The starting design was an 84-residue minibinder, modelled with two of its helices lying against a YhbY family RNA-binding protein from a Pseudomonadota bacterium.

Target sequence: MIFDAATKKRLRADAHQIKPVVMIGQQGHTAAVAAAIDEALVDHELIKVRLRGIERDRRKNVMADICRDLDAEFVALIGTVATLYRARPKKDD

Starting binder sequence: LTPGERAAIERAIRHMMQTKVNEVIRVARERSGGRASAEELYEAAEREGAAEAEKLIRVFGEATRETTERVFREVLAEARRRLQ

Computed backbone of the complex, before any changes:
Amino acid sequence: MIFDAATKKRLRADAHQIKPVVMIGQQGHTAAVAAAIDEALVDHELIKVRLRGIERDRRKNVMADICRDLDAEFVALIGTVATLYRARPKKDD
Amino acid sequence: LTPGERAAIERAIRHMMQTKVNEVIRVARERSGGRASAEELYEAAEREGAAEAEKLIRVFGEATRETTERVFREVLAEARRRLQ
Repeated sequence: MIFDAATKKRLRADAHQIKPVVMIGQQGHTAAVAAAIDEALVDHELIKVRLRGIERDRRKNVMADICRDLDAEFVALIGTVATLYRARPKKDD
Repeated sequence: LTPGERAAIERAIRHMMQTKVNEVIRVARERSGGRASAEELYEAAEREGAAEAEKLIRVFGEATRETTERVFREVLAEARRRLQ
């Protein structure tokens, strides 16, 4: 699902006070990282992820791949911190 | 992979498979205006769930194939019980 610009702007504002909850190391998009991010999105829906040891010009592509694989929205990347969003299923909550 | 990492990966696979199957059923029911039979809903879940399983094997690695296929069968069985 792709969010419009107004929705992304709202999510960026909401994320301002959030601390990163997942660290992505030099190995990048691994199965263990994907599982950790999935769990964080289940717990919080809106999260920040910190990238360490990944060159500046690769950070966006690494995060885009992760978001595509996990059906998450790639909200923002500022320096080494990415903001991700994925709504929990609503049905019975 | 450590045992903890394998457990976290299986939890992610189960969660994403459950989410996909439940969403497929919900959408199919809505598109039919509530007229889809339990069999039609199950068949949609089976078809789209199989595609999701292959995606998850790609995301989490070929080594997870047996785990993912087992989780898929379990999720489908639960969905079938709920539809009956």

On helix 1 of the binder, Glu5, Ile9 and Ala12 covered a patch formed by target Ala31, Ala32 and Ala35. Binder Arg11, His15 and Met16 faced a more acidic surface containing target Asp38 and Glu39, and binder Thr19 reached target Pro89. From helix 2, Phe60 joined the alanine patch, while Glu52, Lys55 and Val59 lay along the target stretch from Asp69 to Asp71.

All structures and outcomes were computed, each verdict resting on how a structure prediction model rated the interface rather than on an experiment. Each design was made from, and compared with, the best sequence at that point, called the parent sequence.

## Design 1: A8V and A12E

Two alanines on binder helix 1 were enlarged: Ala8, which only grazed target Ala35, and Ala12, which sat against target Ala35 and Asp38. The design scored far below the parent sequence and could not be placed reliably on the target. A glutamate at position 12 probably brought crowding and negative charge next to Asp38, although the valine may also have contributed.

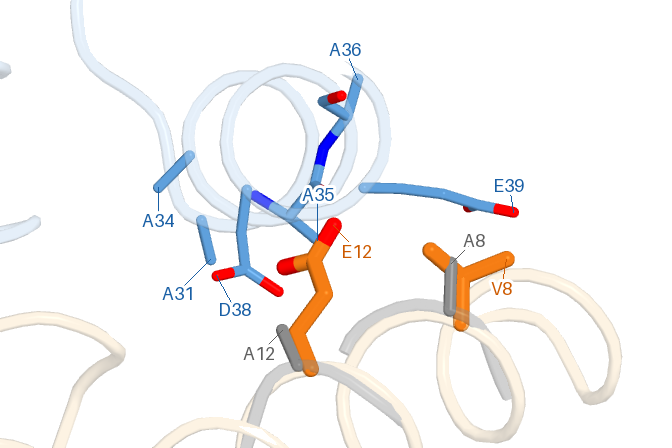
A8V and A12E laid onto the parent's pose near target Ala35, Asp38 and Glu39, with old side chains gray, new ones orange and target residues blue. Dashes in these pictures mark polar contacts in a single prediction; the discussion ignores those that don't recur across predictions.

## Design 2: E5A

E5A shortened binder Glu5, which rested on target Ala32 near the start of helix 1. The substitution was predicted to be severely damaging, and no dependable binding mode emerged. Alanine may have been too short to cover Ala32, but that contact hardly explained so large a loss.

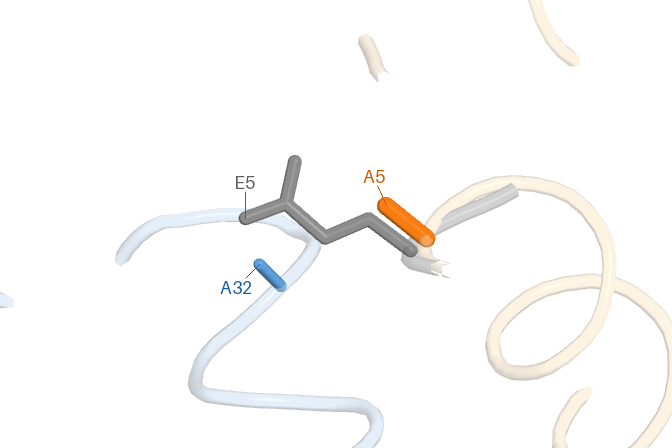
E5A superimposed on the parent's pose beside target Ala32.

## Design 3: A12D

Binder Ala12, whose methyl group lay against target Ala35 and Asp38, became aspartate. The modelled interface deteriorated sharply, leaving the binder's placement uncertain. As the only change, A12D suggested that this closely packed site could not accommodate a larger, acidic side chain beside Asp38, in keeping with design 1.

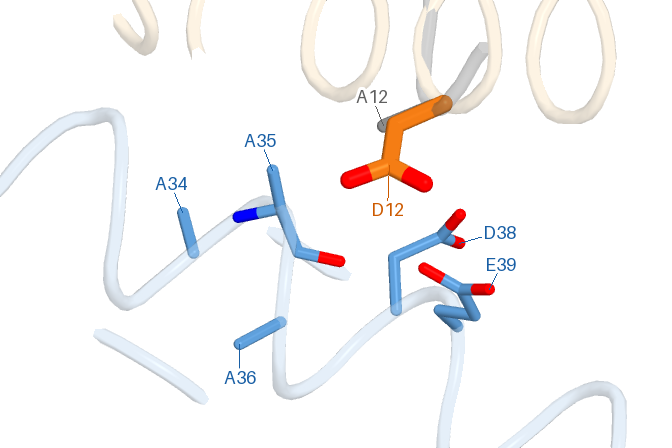
A12D laid onto the parent's pose, facing target Ala35 and Asp38.

## Design 4: R11H

Histidine replaced binder Arg11, which formed a salt bridge from helix 1 to target Glu39. This design scored far below its parent and gave no trustworthy complex. Histidine is shorter than arginine and mostly uncharged at neutral pH, so it probably could not maintain the ion pair.

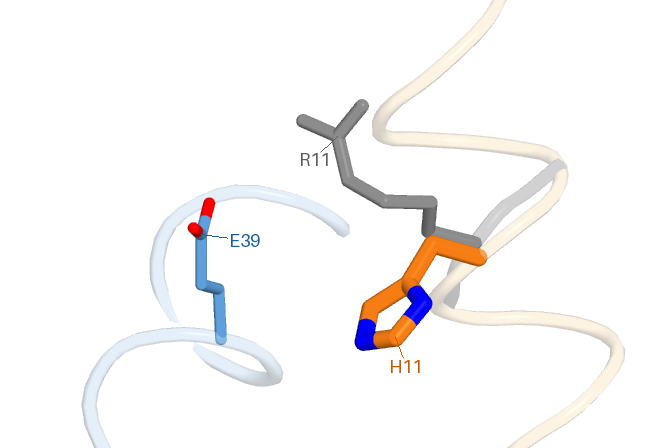
R11H shown with target Glu39.

## Design 5: M16I and K55M

Binder Met16 touched target Asp38 and Leu70, while binder Lys55 lay against target Asp69, hydrogen bonded to its backbone and formed a salt bridge with Asp71. Together, M16I and K55M were predicted to be highly damaging, and the binder found no well-defined position. Methionine lacks the charged amine behind the lysine's polar contacts, and branched isoleucine may have fitted poorly, but the two effects could not be separated.

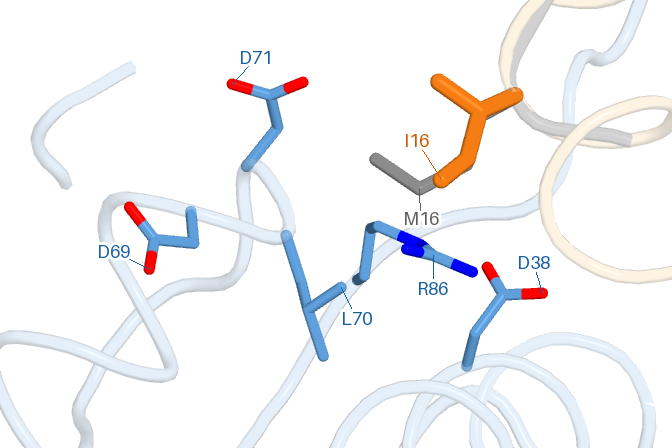
M16I overlaid on the parent's pose among target Asp38, Leu70, Asp71 and Arg86.

## Design 6: E48D and E52Y

Both substitutions fell on binder helix 2, where Glu48 had no consistent target contact and Glu52 lay near the similarly charged target Asp71. The modelled interface improved, and this design became the parent sequence.

Tyr52 hydrogen bonded to Asp71, whereas Asp48 still had no regular partner. Binder Lys55 also moved its hydrogen bond from the backbone of target Asp69 to that of Arg68. Exchanging a repulsion between carboxylates for a hydrogen bond was the likeliest explanation, though neither substitution was tested alone.

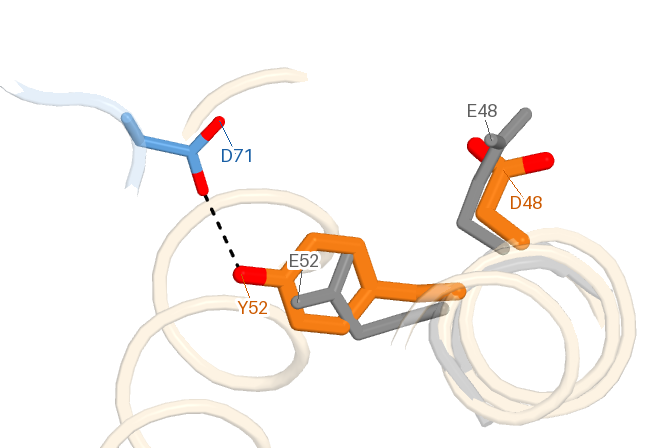
E52Y and E48D shown with target Asp71.

## Design 7: Y52I and F60Y

Binder Tyr52, the hydrogen-bond partner of target Asp71, became isoleucine, and binder Phe60, which covered target Ala31, Ala34 and Ala35, became tyrosine. The pair scored far below the parent sequence, with no credible docking arrangement. Isoleucine's side chain cannot hydrogen bond, and a hydroxyl may be costly to bury among alanine methyl groups, so either change could have been responsible.

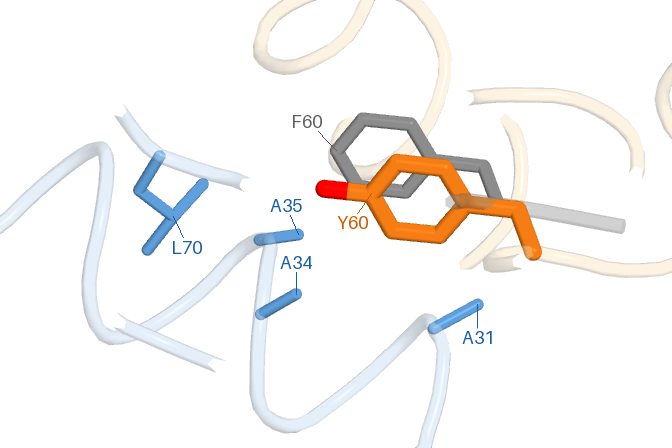
F60Y beside target Ala31, Ala34, Ala35 and Leu70.

## Design 8: K55G

K55G removed the binder side chain that linked helix 2 to the backbone of target Arg68, to Asp69 and to the carboxylate of Asp71. The prediction was one of severe damage, and the binder's orientation was left unresolved. Loss of these contacts was a plausible cause, perhaps compounded by glycine's tendency to destabilize helices.

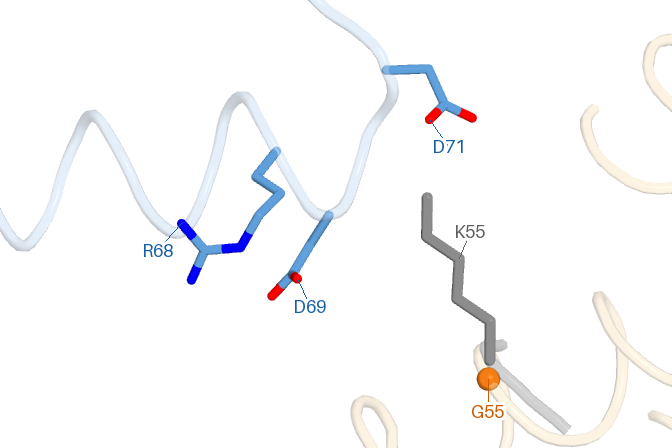
K55G laid onto the parent's pose near target Arg68, Asp69 and Asp71.

## Design 9: H15K

On helix 1, lysine replaced binder His15, which hydrogen bonded to target Asp38 and leaned on Val42. The modelled interface deteriorated greatly, and no new contacts could be assigned with confidence. Although a positive charge might seem suited to this acidic surface, a flexible lysine apparently did not reproduce the fit of the compact ring.

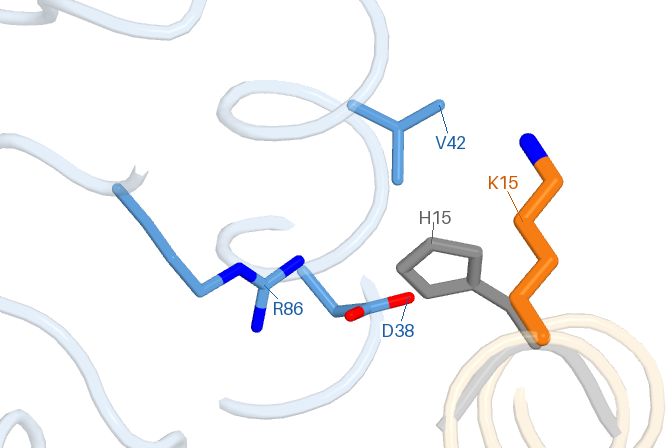
H15K superimposed on the parent's pose with target Asp38, Val42 and Arg86.

## Design 10: M16R

Binder Met16, in contact with target Asp38 and Leu70, was changed to arginine. The substitution was predicted to be advantageous and was carried forward alongside E48D and E52Y.

Arg16 kept the contact with Asp38, no longer touched Leu70, and formed a salt bridge with target Asp71. It also lay against target Arg86, bringing two positive charges close together. The new ion pair presumably outweighed that repulsion, with the long side chain preserving some of methionine's packing. Asp71 was now engaged from both binder helices.

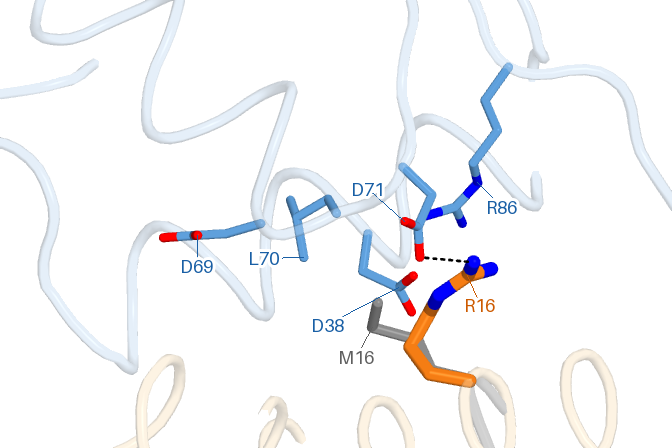
M16R among target Asp38, Leu70, Asp71 and Arg86.

## Design 11: R11E and R16K

R11E reversed the charge of the binder residue paired with target Glu39, and R16K shortened the one that touched target Asp38 and Arg86 and paired with Asp71. The design fell far below its parent and lacked a reliable placement. Repulsion between Glu11 and Glu39 was a likely factor, consistent with the sensitivity seen for R11H. Lysine may also have lacked arginine's reach at position 16.

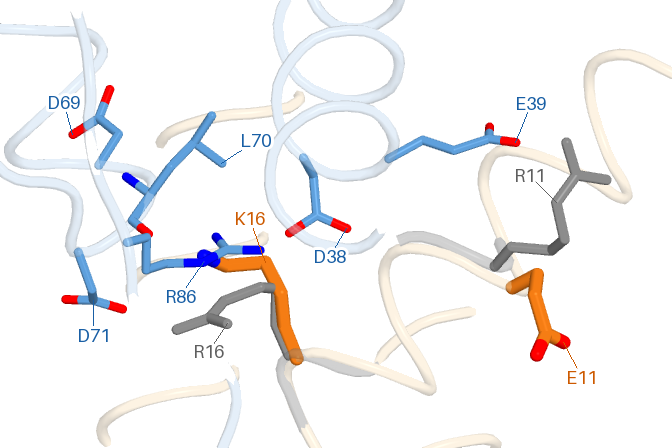
R11E and R16K overlaid on the parent's pose near target Asp38, Glu39, Asp71 and Arg86.

## Design 12: A51P

Proline was introduced into binder helix 2 in place of Ala51, which had no persistent contact with the target. It was predicted to be tolerated, scoring about level with the parent sequence, and was not retained. Pro51 likewise stayed out of the interface. Proline often distorts helices, but no such cost was evident in the modelled interface.

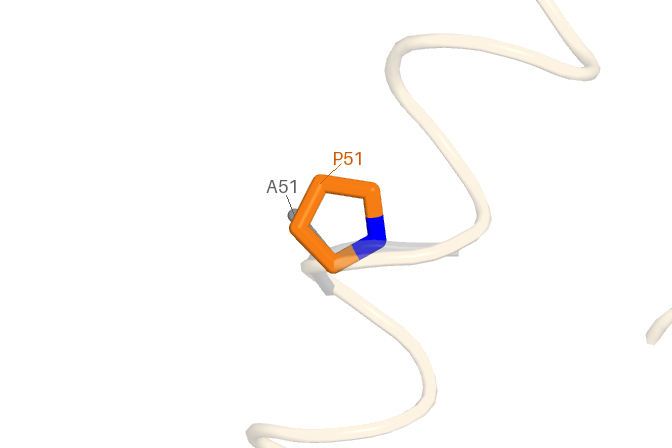
A51P, with no target residue near enough to be drawn.

## Design 13: V59R

Arginine replaced binder Val59, a helix 2 residue resting against target Asp69. The modelled interface deteriorated markedly.

Arg59 still touched Asp69 and formed a salt bridge with it, but also approached the positive charge of target Arg68. Binder Lys55 lost its packing against Asp69, while binder Ile9 gained a contact with target Ala32. Repulsion and the disturbance of Lys55 may have cost more than the salt bridge supplied, illustrating why a charge has to suit its whole neighbourhood.

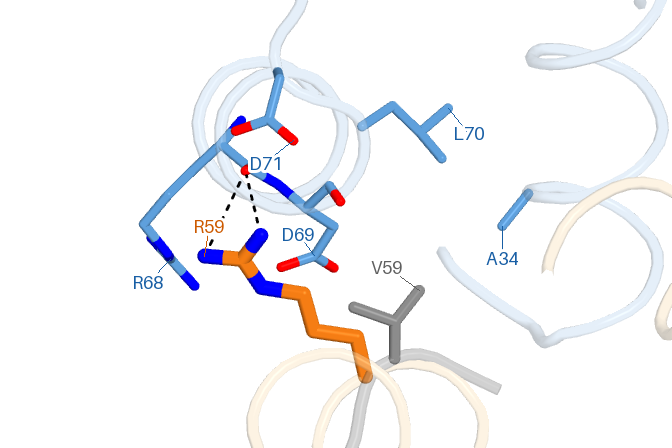
V59R beside target Arg68, Asp69 and Asp71.

## Design 14: Y52H and F60M

Histidine took the place of binder Tyr52, hydrogen bonded to target Asp71, and methionine that of binder Phe60, seated on target Ala31, Ala34 and Ala35. The combination scored far below the parent sequence, and its binding geometry remained uncertain. Histidine may have fallen short of Asp71, and flexible methionine may have covered the alanines less well than a flat ring. As in design 7, the two positions could not be judged separately.

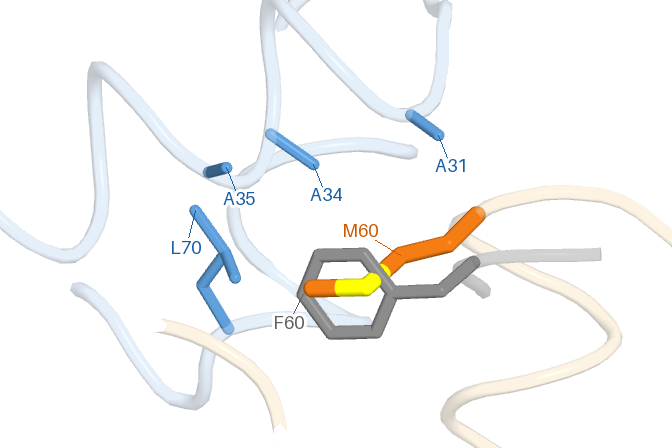
F60M with target Ala31, Ala34, Ala35 and Leu70.

## Design 15: A28L

A28L enlarged binder Ala28, which lay far along helix 1 without a regular target partner. The modelled interface was essentially unchanged, and the parent sequence was kept. Leu28 made no lasting contact either, so its extra hydrophobic surface presumably had nothing on the target to cover.

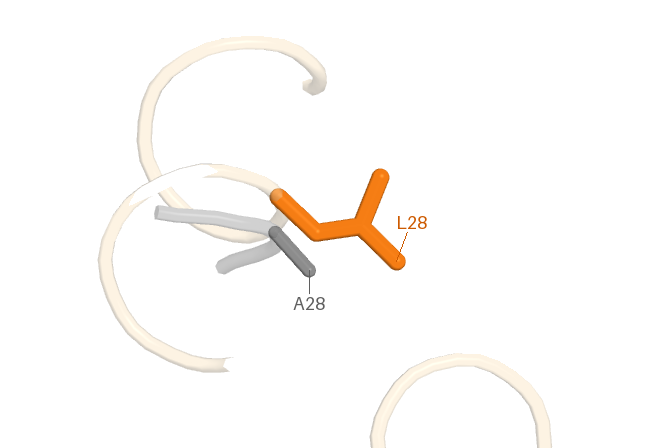
A28L, with no target residue within drawing range.

## Design 16: E5L and R26Q

These substitutions lay far apart on binder helix 1, where Glu5 touched target Ala32 and Arg26 touched the target's terminal Asp93. They were predicted to be strongly damaging.

Leu5 still reached Ala32, but Gln26 had no stable contact, and binder Ile9 no longer met target Ala31. A shift of the helix on the alanine patch, the loss at Asp93, or both could have accounted for the result. Taken with E5A, it hinted that Glu5 supplied something beyond simple packing.

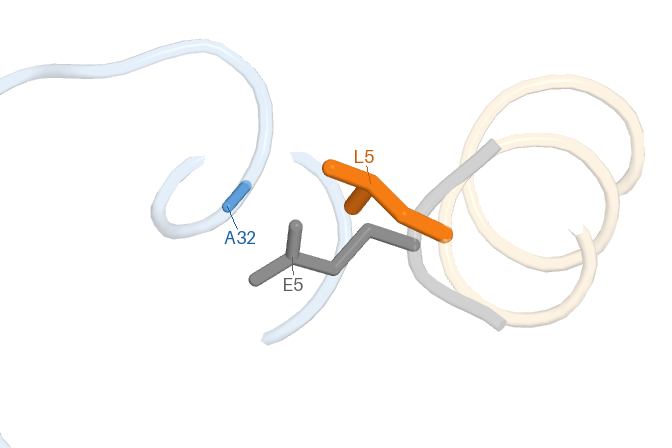
E5L next to target Ala32.

## Design 17: H15I and K55Y

Isoleucine replaced binder His15, which by this stage contacted only target Val42, and tyrosine replaced binder Lys55, still engaged with target Arg68, Asp69 and Asp71. The design scored far below its parent, and no convincing complex was obtained. Tyrosine cannot preserve the salt bridge to Asp71, and isoleucine may have fitted Val42 less well than the ring did. Both positions had been sensitive to single substitutions, so both may have contributed.

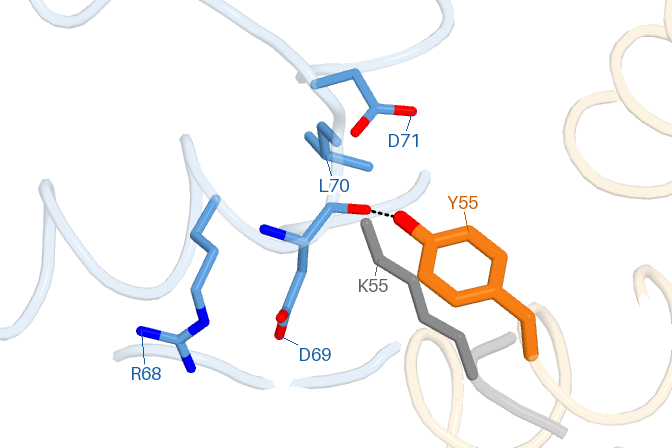
K55Y near target Arg68, Asp69, Leu70 and Asp71.

## The resulting binder and the target's preferences

The best sequence overall was design 10, which carried M16R, E48D and E52Y. It scored far above the starting design, and its interface was predicted with confidence.

Final binder sequence: LTPGERAAIERAIRHRMQTKVNEVIRVARERSGGRASAEELYEAAERDGAAYAEKLIRVFGEATRETTERVFREVLAEARRRLQ

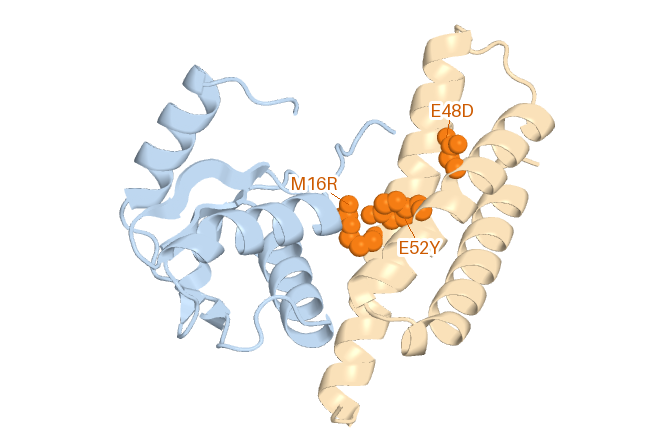
The whole final complex, with the target pale blue, the binder pale orange and the side chains changed by M16R, E48D and E52Y as orange spheres.

The predictions favored a binder that met the target's alanine patch with closely fitting nonpolar groups: Ile9, a small Ala12 and Phe60, with Glu5 retained at the edge. Ile9 was never varied, and Phe60 changed only together with position 52, so their roles rested largely on the modelled contacts. Opposite the acidic surface, the preference was for well-placed cations and hydrogen-bond donors. Binder Arg11 paired with target Glu39, while binder Arg16, Tyr52 and Lys55 converged on target Asp71. Compact side chains completed the fit, with binder His15 against target Val42 and binder Val59 against target Asp69.

The predictions disfavored an acidic residue at binder position 12, and probably at 11 and 52, as well as every design that gave up Arg11 or Lys55. Positive charge was not useful everywhere, since lysine at 15 and arginine at 59 were both predicted to be very damaging despite nearby target aspartates. Substitutions outside the contact surface, at 28 and 51, offered no modelled gain.